# Shaping a minibinder against a bacterial DUF7710 domain-containing protein

Target sequence: MLVPFREQVLAMHPPDSVWIFVGAKARFPSGVFANVADAEKWIAEHRLTGVLTEYRVGVGAFDQALREGTFEPRDEREKSPEFIGRFSSASQKHYHYEDGARD

Starting binder sequence: MEIKRYRKGRKSVWVEFEDDGSYVVLVFPFPDNRFIPDAYYVDRDGNVYKVNYAFVADDDGFLLPVPQYRIVSDDLRISREKIRRLVEEAKRQ

A model of the two together, with the target as the first chain:
């Protein structure tokens, strides 16, 4: 059964995750993609070097690590705003690229 | 715990020598440690696992290890033999 185009657009849901690209030597993301395939097309087109990382929509990386049991704060420093805002984990799905190709 | 760090081609490799004779291997995609590395665990018997590993960025954006790791799978991105060789190279550093 076909859903009318307008209702399809209005019923669209945000993806569970997005993929964020940060170029080598960059401090800020340069692209956000709904899936790896779209990101890799763009990375290949421009022969980019950098890292593509998955982020859950609506959940911070620190909170996701707590929820999954992959990180356990051990003191007050590891619960501080500064720590939480700077947190990352190797369990976040990520891919490395050099000259447009995945490593 | 001792950490040995060395350049491997265009990458950087950090190996943590655990007190129980096991190792954690972090393979950074570039010479500096500003991006999430692939992380592996090598036990005393030479078995290799993919692990999580936590980091916090310092004021300059370099990733500081927060040494808590958990085995997440044995789905490796490079061969077990290559990972073991990274450990052996670290011993010579």
């Amino acid at each position: 059964m076909l859903v009318p185009f307008r209702e399809q657009v209005l019923a669209m849901h945000p993806p569970d995750s997005v993929w964020i690209f940060v170029g080598a030597k960059a401090r800020f993301p340069s692209g956000v993609f709904a899936n790896v395939a779209d990101a890799e097309k763009w990375i290949a087109e421009h022969r980019l070097t950098g890292v593509l990382t998955e982020y859950r929509v609506g959940v911070g990386a620190f909170d996701q690590a707590l929820r999954e049991g992959t990180f356990e704060p051990r003191d007050e420093r590891e619960k501080s705003p500064e720590f939480i805002g700077r947190f990352s984990s190797a369990s976040q799905k990520h891919y490395h690229y050099e000259d447009g190709a995945r490593d | 715990m001792e950490i040995k760090r060395y350049r491997k081609g265009r990458k950087s490799v950090w190996v943590e020598f655990e007190d129980d004779g096991s190792y954690v291997v972090l393979v950074f995609p570039f010479p500096d440690n500003r991006f999430i590395p692939d992380a592996y665990y090598v036990d005393r018997d030479g078995n290799v696992y993919k692990v999580n590993y936590a980091f916090v960025a310092d004021d300059d954006g370099f990733l500081l290890p927060v040494p808590q790791y958990r085995i997440v799978s044995d789905d490796l991105r490079i061969s077990r033999e290559k990972i073991r060789r990274l450990v052996e190279e670290a011993k010579r550093q």

The target is a bacterial DUF7710 domain-containing protein, or possibly one domain of it. The 93-residue binder meets it mainly through a loop and a strand. The loop, around binder positions 29 to 37, lies across target V22 to A24, T49 to V51, H94 and H96. The strand and its lead-in, binder positions 53 to 57, form backbone hydrogen bonds with target R86, S88 and A90, beside an aromatic patch made of target F71, F83 and F87.

All structures and outcomes here are computed rather than measured, with each mutation's effect inferred from how a model rates the predicted interface. Each candidate is made from the best design so far and compared with it.

## The loop and the entrance to the strand

The first candidate combines F30→K and D60→W. Binder F30 rests on target A24, T49 and G50, while D60 only grazes target R27. By the model, this candidate is far less likely to bind. It has no reliable placement on the target, so there are no new contacts to read. A charge in place of a packed ring is a plausible cause, though the tryptophan may contribute.

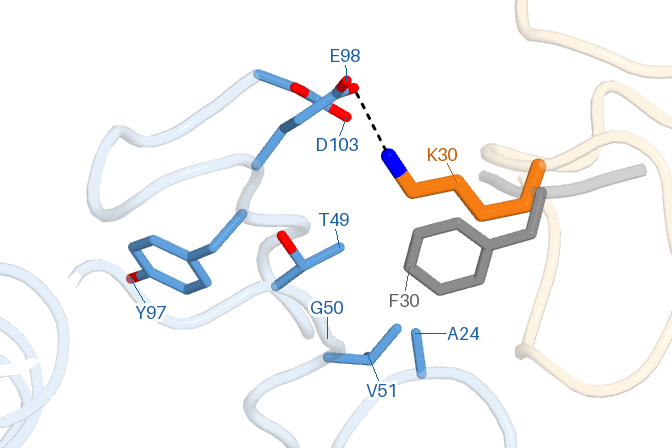
F30→K near target A24, T49, G50 and V51, with the old side chain gray, the new one orange and target residues blue. In every panel, a dashed line is a polar contact in that particular model; the text goes by what most predictions agree on, which may be fewer bonds.

Next come I36→L and A54→P. Binder I36 contacts target S88, A90, Q92 and H94, and A54 sits against target F71 and F87. The model finds this candidate more likely to bind, and both mutations are carried forward. L36 trades target A90 for S89 and adds a backbone hydrogen bond to H94, while P54 keeps alanine's partners. Leucine may fit better, or proline may stiffen the backbone, but neither is tested alone.

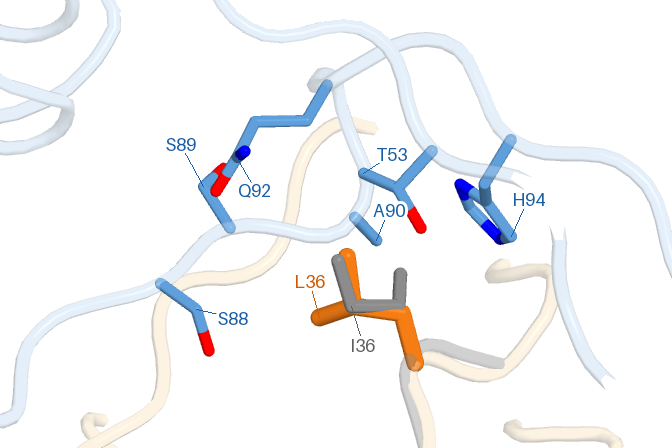
I36→L among target S88, S89, A90, Q92 and H94.

N52→S replaces an asparagine that hydrogen-bonds to target T70, S89 and S91. The result is far more likely to bind, by the model, and becomes the best design so far. Serine keeps only a contact with target T70, so the contacts do not explain the gain. Perhaps the larger amide crowds the site, or its bonds fail to repay the cost of shedding water.

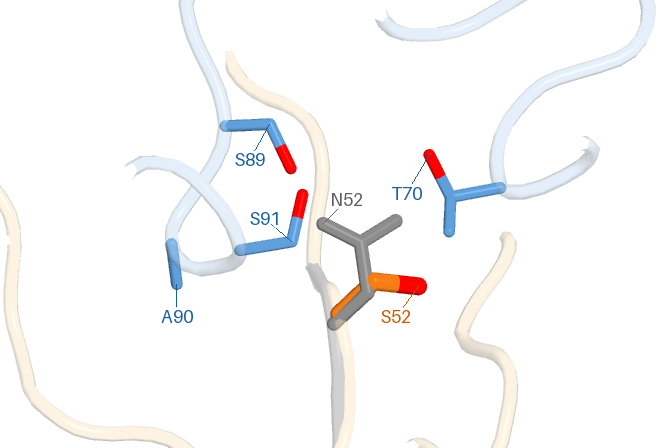
N52→S beside target T70, S89, A90 and S91.

## The loop's side chains and the aromatic patch

L36→H and P37→Q alter neighboring residues. Binder L36 nestles among target S88, S89, Q92 and H94, and the backbone of P37 bonds to that same histidine. Binding becomes far less likely in the model, which cannot place the binder confidently. Losing a nonpolar anchor together with proline's rigidity may unsettle the loop.

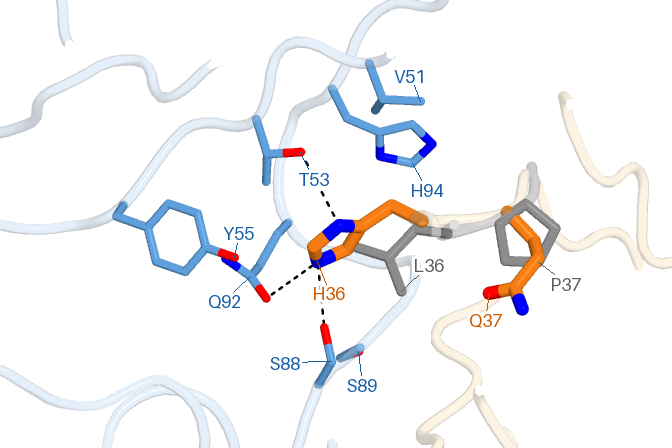
L36→H and P37→Q near target S88, S89, Q92 and H94.

Another candidate pairs F30→I with V56→F. Binder F30 now covers target A24, T49, G50 and V51, and V56 leans on target F83 and R86. This pair is predicted to be less likely to bind. I30 reaches only target A24, whereas F56 adds target E82. The lost coverage at position 30 may outweigh that addition, although the two effects cannot be separated.

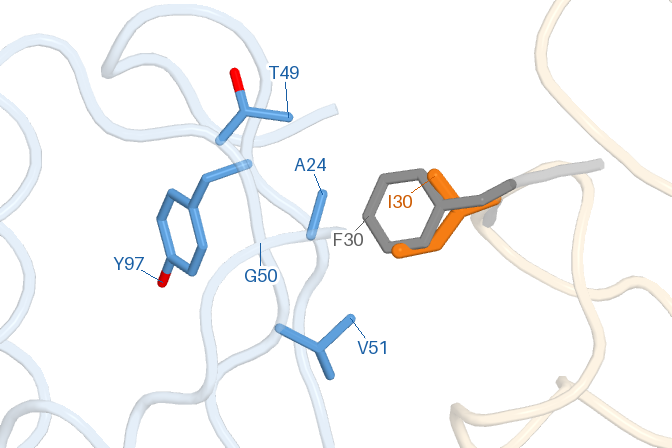
F30→I facing target A24, T49, G50 and V51.

F35→L comes with S52→N. The binder's F35 ring lies over target V22, G23, A24 and V51, and S52 touches target T70. The model rates the candidate far less likely to bind. Leucine loses target G23 and A24, and asparagine regains a hydrogen bond to the backbone of target T70. Undoing the earlier serine mutation could account for much of the drop.

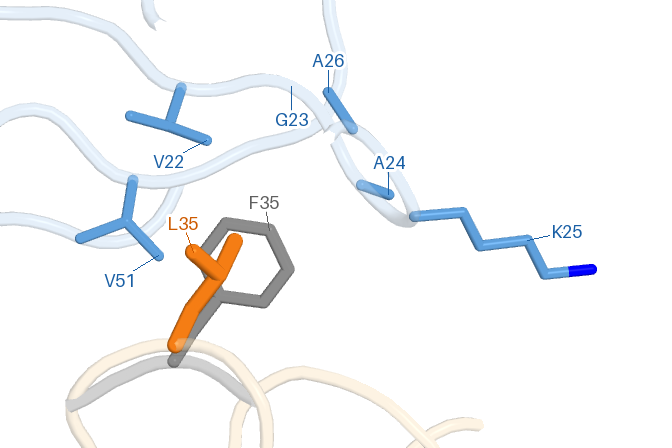
F35→L alongside target V22, G23, A24 and V51.

F35→H and V56→S replace that same ring and the valine lying against target F83 and R86. By the model, binding is more likely, and both mutations join the best design so far. H35 still contacts target V22, A24 and V51, and it hydrogen-bonds to the backbone of target G23 and A24. S56 touches only target F83. A flat ring with polar nitrogens seems suited to a surface that mixes valines with accessible backbone, though serine may share the credit.

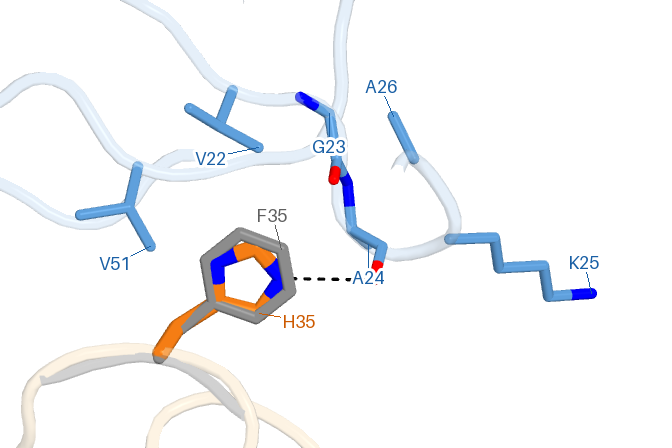
F35→H alongside target V22, G23, A24 and V51.

H35→M, made alone, exchanges the ring bonded to target G23 and A24 for a flexible, nonpolar chain. Predicted binding is far less likely, so histidine stays. Methionine reaches target V22 and V51 but loses A24 and the backbone bonds. This suggests that nonpolar contact with the valines is only part of what the position needs.

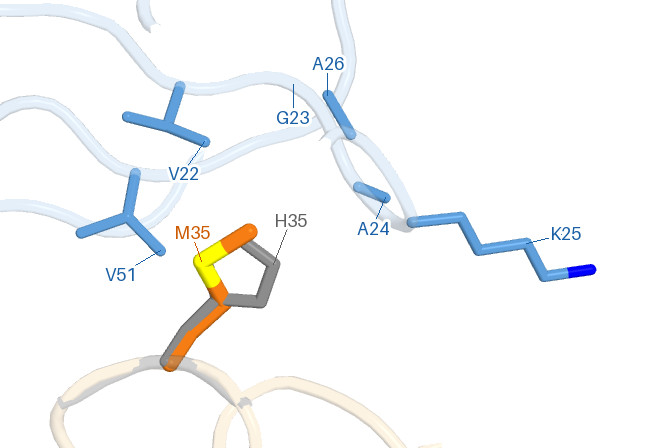
H35→M alongside target V22, G23, A24 and V51.

## The surfaces around target G50 and H94

F30→Y is tried with F55→L. Binder F30 spans target A24 and T49 to V51, while F55 pairs with target S88 through its backbone. The candidate comes out less likely to bind in the model. Tyrosine bonds to the backbone of target G50 and Y97 but loses V51, and L55 keeps the pairing and touches target S89. The hydroxyl may shift the ring, or the cost may lie at position 55.

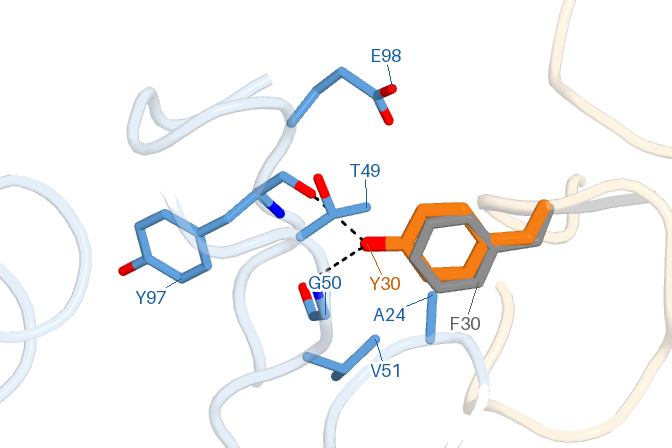
F30→Y near target A24, G50, V51 and Y97.

V27→P and F30→W change a strand residue that just brushes target H96 and the ring over target G50. The model makes this candidate far less likely to bind. W30 retains phenylalanine's partners, P27 has no stable target contact, and binder R77 lets go of target H94 and Y95. Proline lacks a backbone NH and may disturb the binder's sheet here, though tryptophan's bulk could also matter.

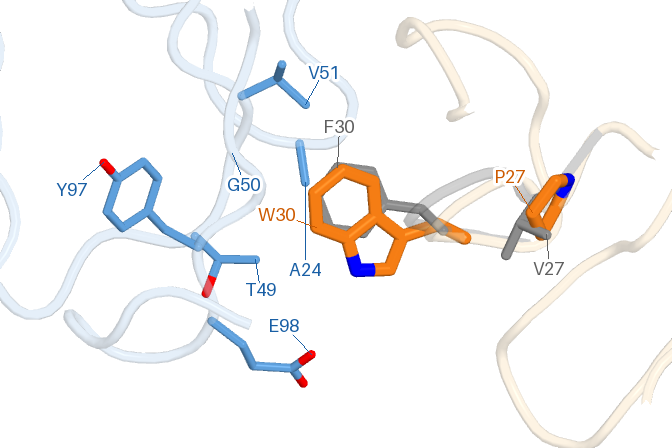
F30→W and V27→P, shown with target A24, T49, G50 and V51.

F30→L by itself puts a branched side chain where the ring meets target A24, T49, G50 and V51. Binding is less likely, according to the model. Leucine holds only target A24, and binder H35 loses its hydrogen bonds to the target backbone. Phenylalanine's particular shape may both fill this surface and help position the rest of the loop.

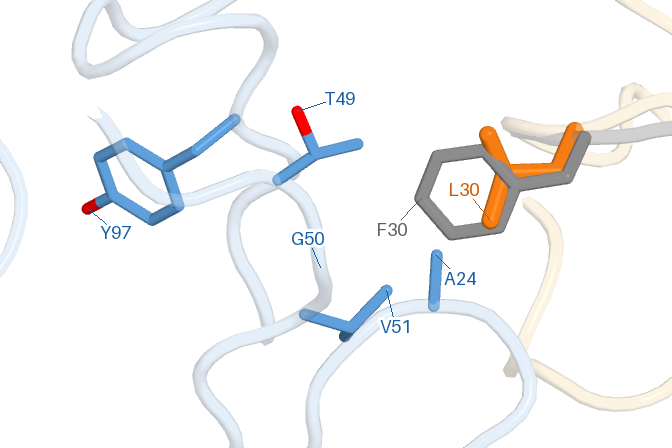
F30→L facing target A24, T49, G50 and V51.

In the next candidate, L36→Q accompanies S56→W. The leucine sits among target S88, S89, Q92 and H94, and the serine against target F83. Together the mutations lower the modelled likelihood of binding. Q36 hydrogen-bonds to target T53 and Q92 but leaves S88 and S89, while W56 spreads over target R77, E82, F83 and R86. Burying an amide or accommodating a large ring may cost more than these contacts return.

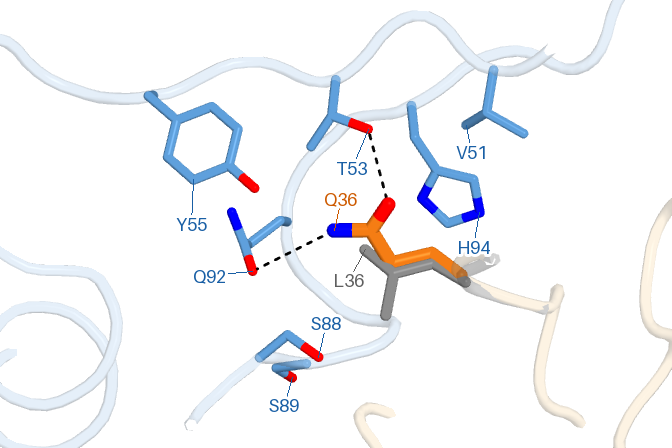
L36→Q among target T53, S88, S89, Q92 and H94.

## Along the strand and across to the loop

S52→N, now on its own, replaces a serine that touches target T70 and S91. By the model, the design is far less likely to bind. Asparagine adds hydrogen bonds to target T70, S89 and S91, so again the contacts alone do not explain the result. With the swap isolated in both directions, the likely lesson is that this spot suits the smaller side chain.

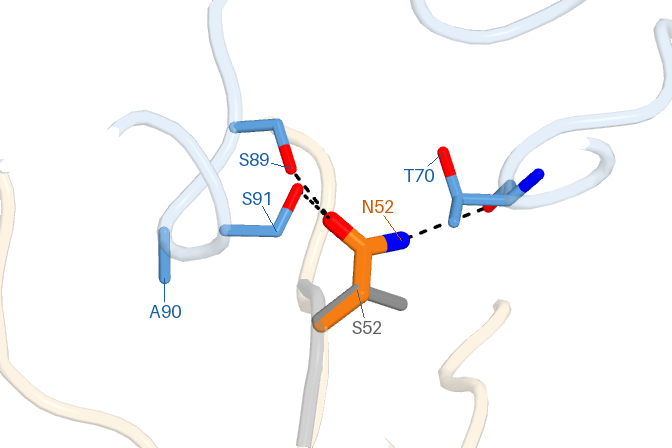
S52→N beside target T70, S89, A90 and S91.

F55→N changes a residue whose contact is a backbone pairing with target S88. The model judges the candidate less likely to bind. Asparagine preserves the pairing and bonds further to target S88, but binder F30 loses target V51 and binder H35 loses target V22. The phenylalanine may therefore help indirectly, by supporting the binder's own shape.

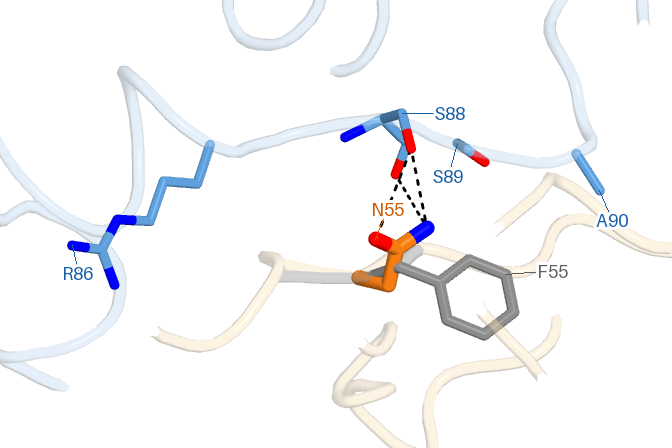
F55→N next to target R86, S88, S89 and A90.

F30→M offers a flexible side chain in place of the ring on target A24 and T49 to V51. This candidate is less likely to bind, the model predicts. Methionine keeps target A24 and G50 but misses T49 and V51. Nonpolar character alone apparently cannot stand in for phenylalanine's fit.

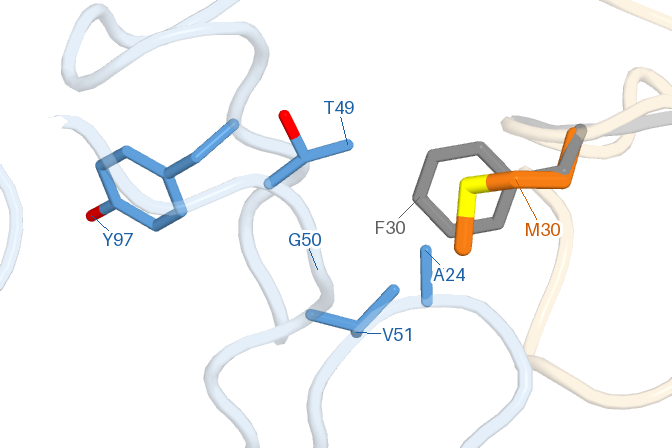
F30→M facing target A24, T49, G50 and V51.

L63→I moves the branch point of a strand residue that scarcely reaches target S88. The modelled chance of binding falls. Isoleucine makes no lasting target contact, and binder V66 comes off target F71. The direct contacts explain little, though altered packing within the binder is possible.

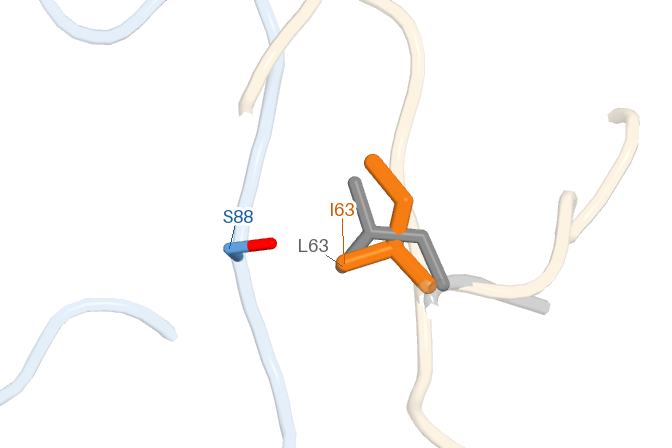
L63→I near target S88.

F30→W is combined with F55→V, changing the ring over target G50 and the residue paired with target S88. In the model, binding is far less likely. W30 keeps phenylalanine's contacts and adds a hydrogen bond to target E98, while V55 stays paired with target S88 and also rests against it. These contacts give no clear cause, but an oversized ring at 30 or lost support at 55 could be responsible.

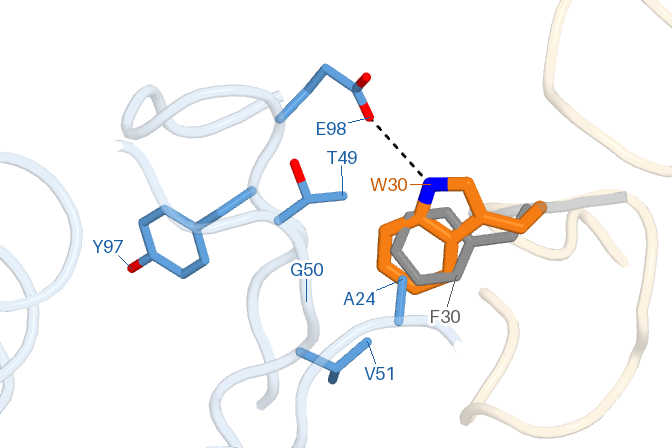
F30→W near target A24, G50, V51 and E98.

L36→Y and D58→Y introduce two tyrosines. Binder L36 lies among target S88, S89, Q92 and H94, and D58 makes only glancing contact with target R86. The candidate is far less likely to bind, by the model, and no dependable arrangement of the complex emerges. Tyrosine may fit poorly in the space leucine occupies, although position 58 cannot be ruled out.

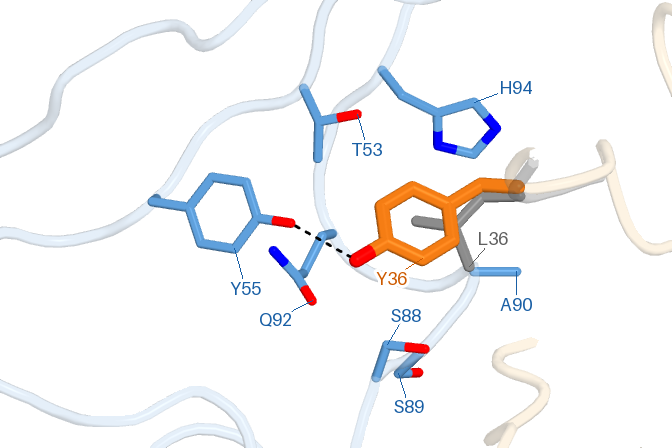
L36→Y among target S88, S89, Q92 and H94.

## The whole interface

The best design overall carries F35→H, I36→L, N52→S, A54→P and V56→S. By the model, it is far more likely to bind than the starting design, and its interface is predicted with confidence.

Final binder sequence: MEIKRYRKGRKSVWVEFEDDGSYVVLVFPFPDNRHLPDAYYVDRDGNVYKVSYPFSADDDGFLLPVPQYRIVSDDLRISREKIRRLVEEAKRQ

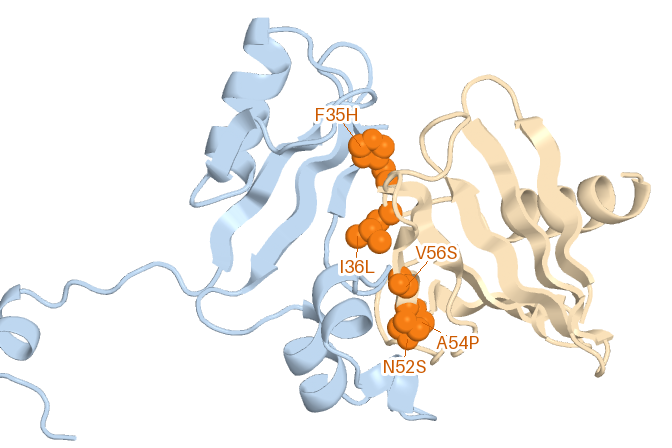
The final complex, with the target pale blue, the binder pale orange and side chains that differ from the start as orange spheres.

In the binder's loop, the predictions favor phenylalanine at 30 to cover target A24 and T49 to V51, where neither leucine nor methionine matches it. At 35 they favor histidine, which combines contact with target V22 and V51 with hydrogen bonds to the nearby backbone. At 36 they lean toward an aliphatic side chain such as leucine against target Q92 and H94, although every change there comes with a second mutation.

Along the strand, the predictions favor a small serine at 52 and phenylalanine at 55, with the backbone paired to target S88 and A90. Proline at 54 and serine at 56 suit the target's aromatic patch, on the evidence of paired mutations only. Leucine is preferred to isoleucine at 63 despite having little direct contact.

The clearest things to avoid, by the model, are asparagine at 52 and methionine at 35. Paired mutations also argue against lysine or tryptophan at 30, polar or aromatic residues at 36, large rings at 56 and proline at 27. Extra hydrogen bonds are an unreliable guide on this target, where the predictions favor side chains whose size and shape fit the site.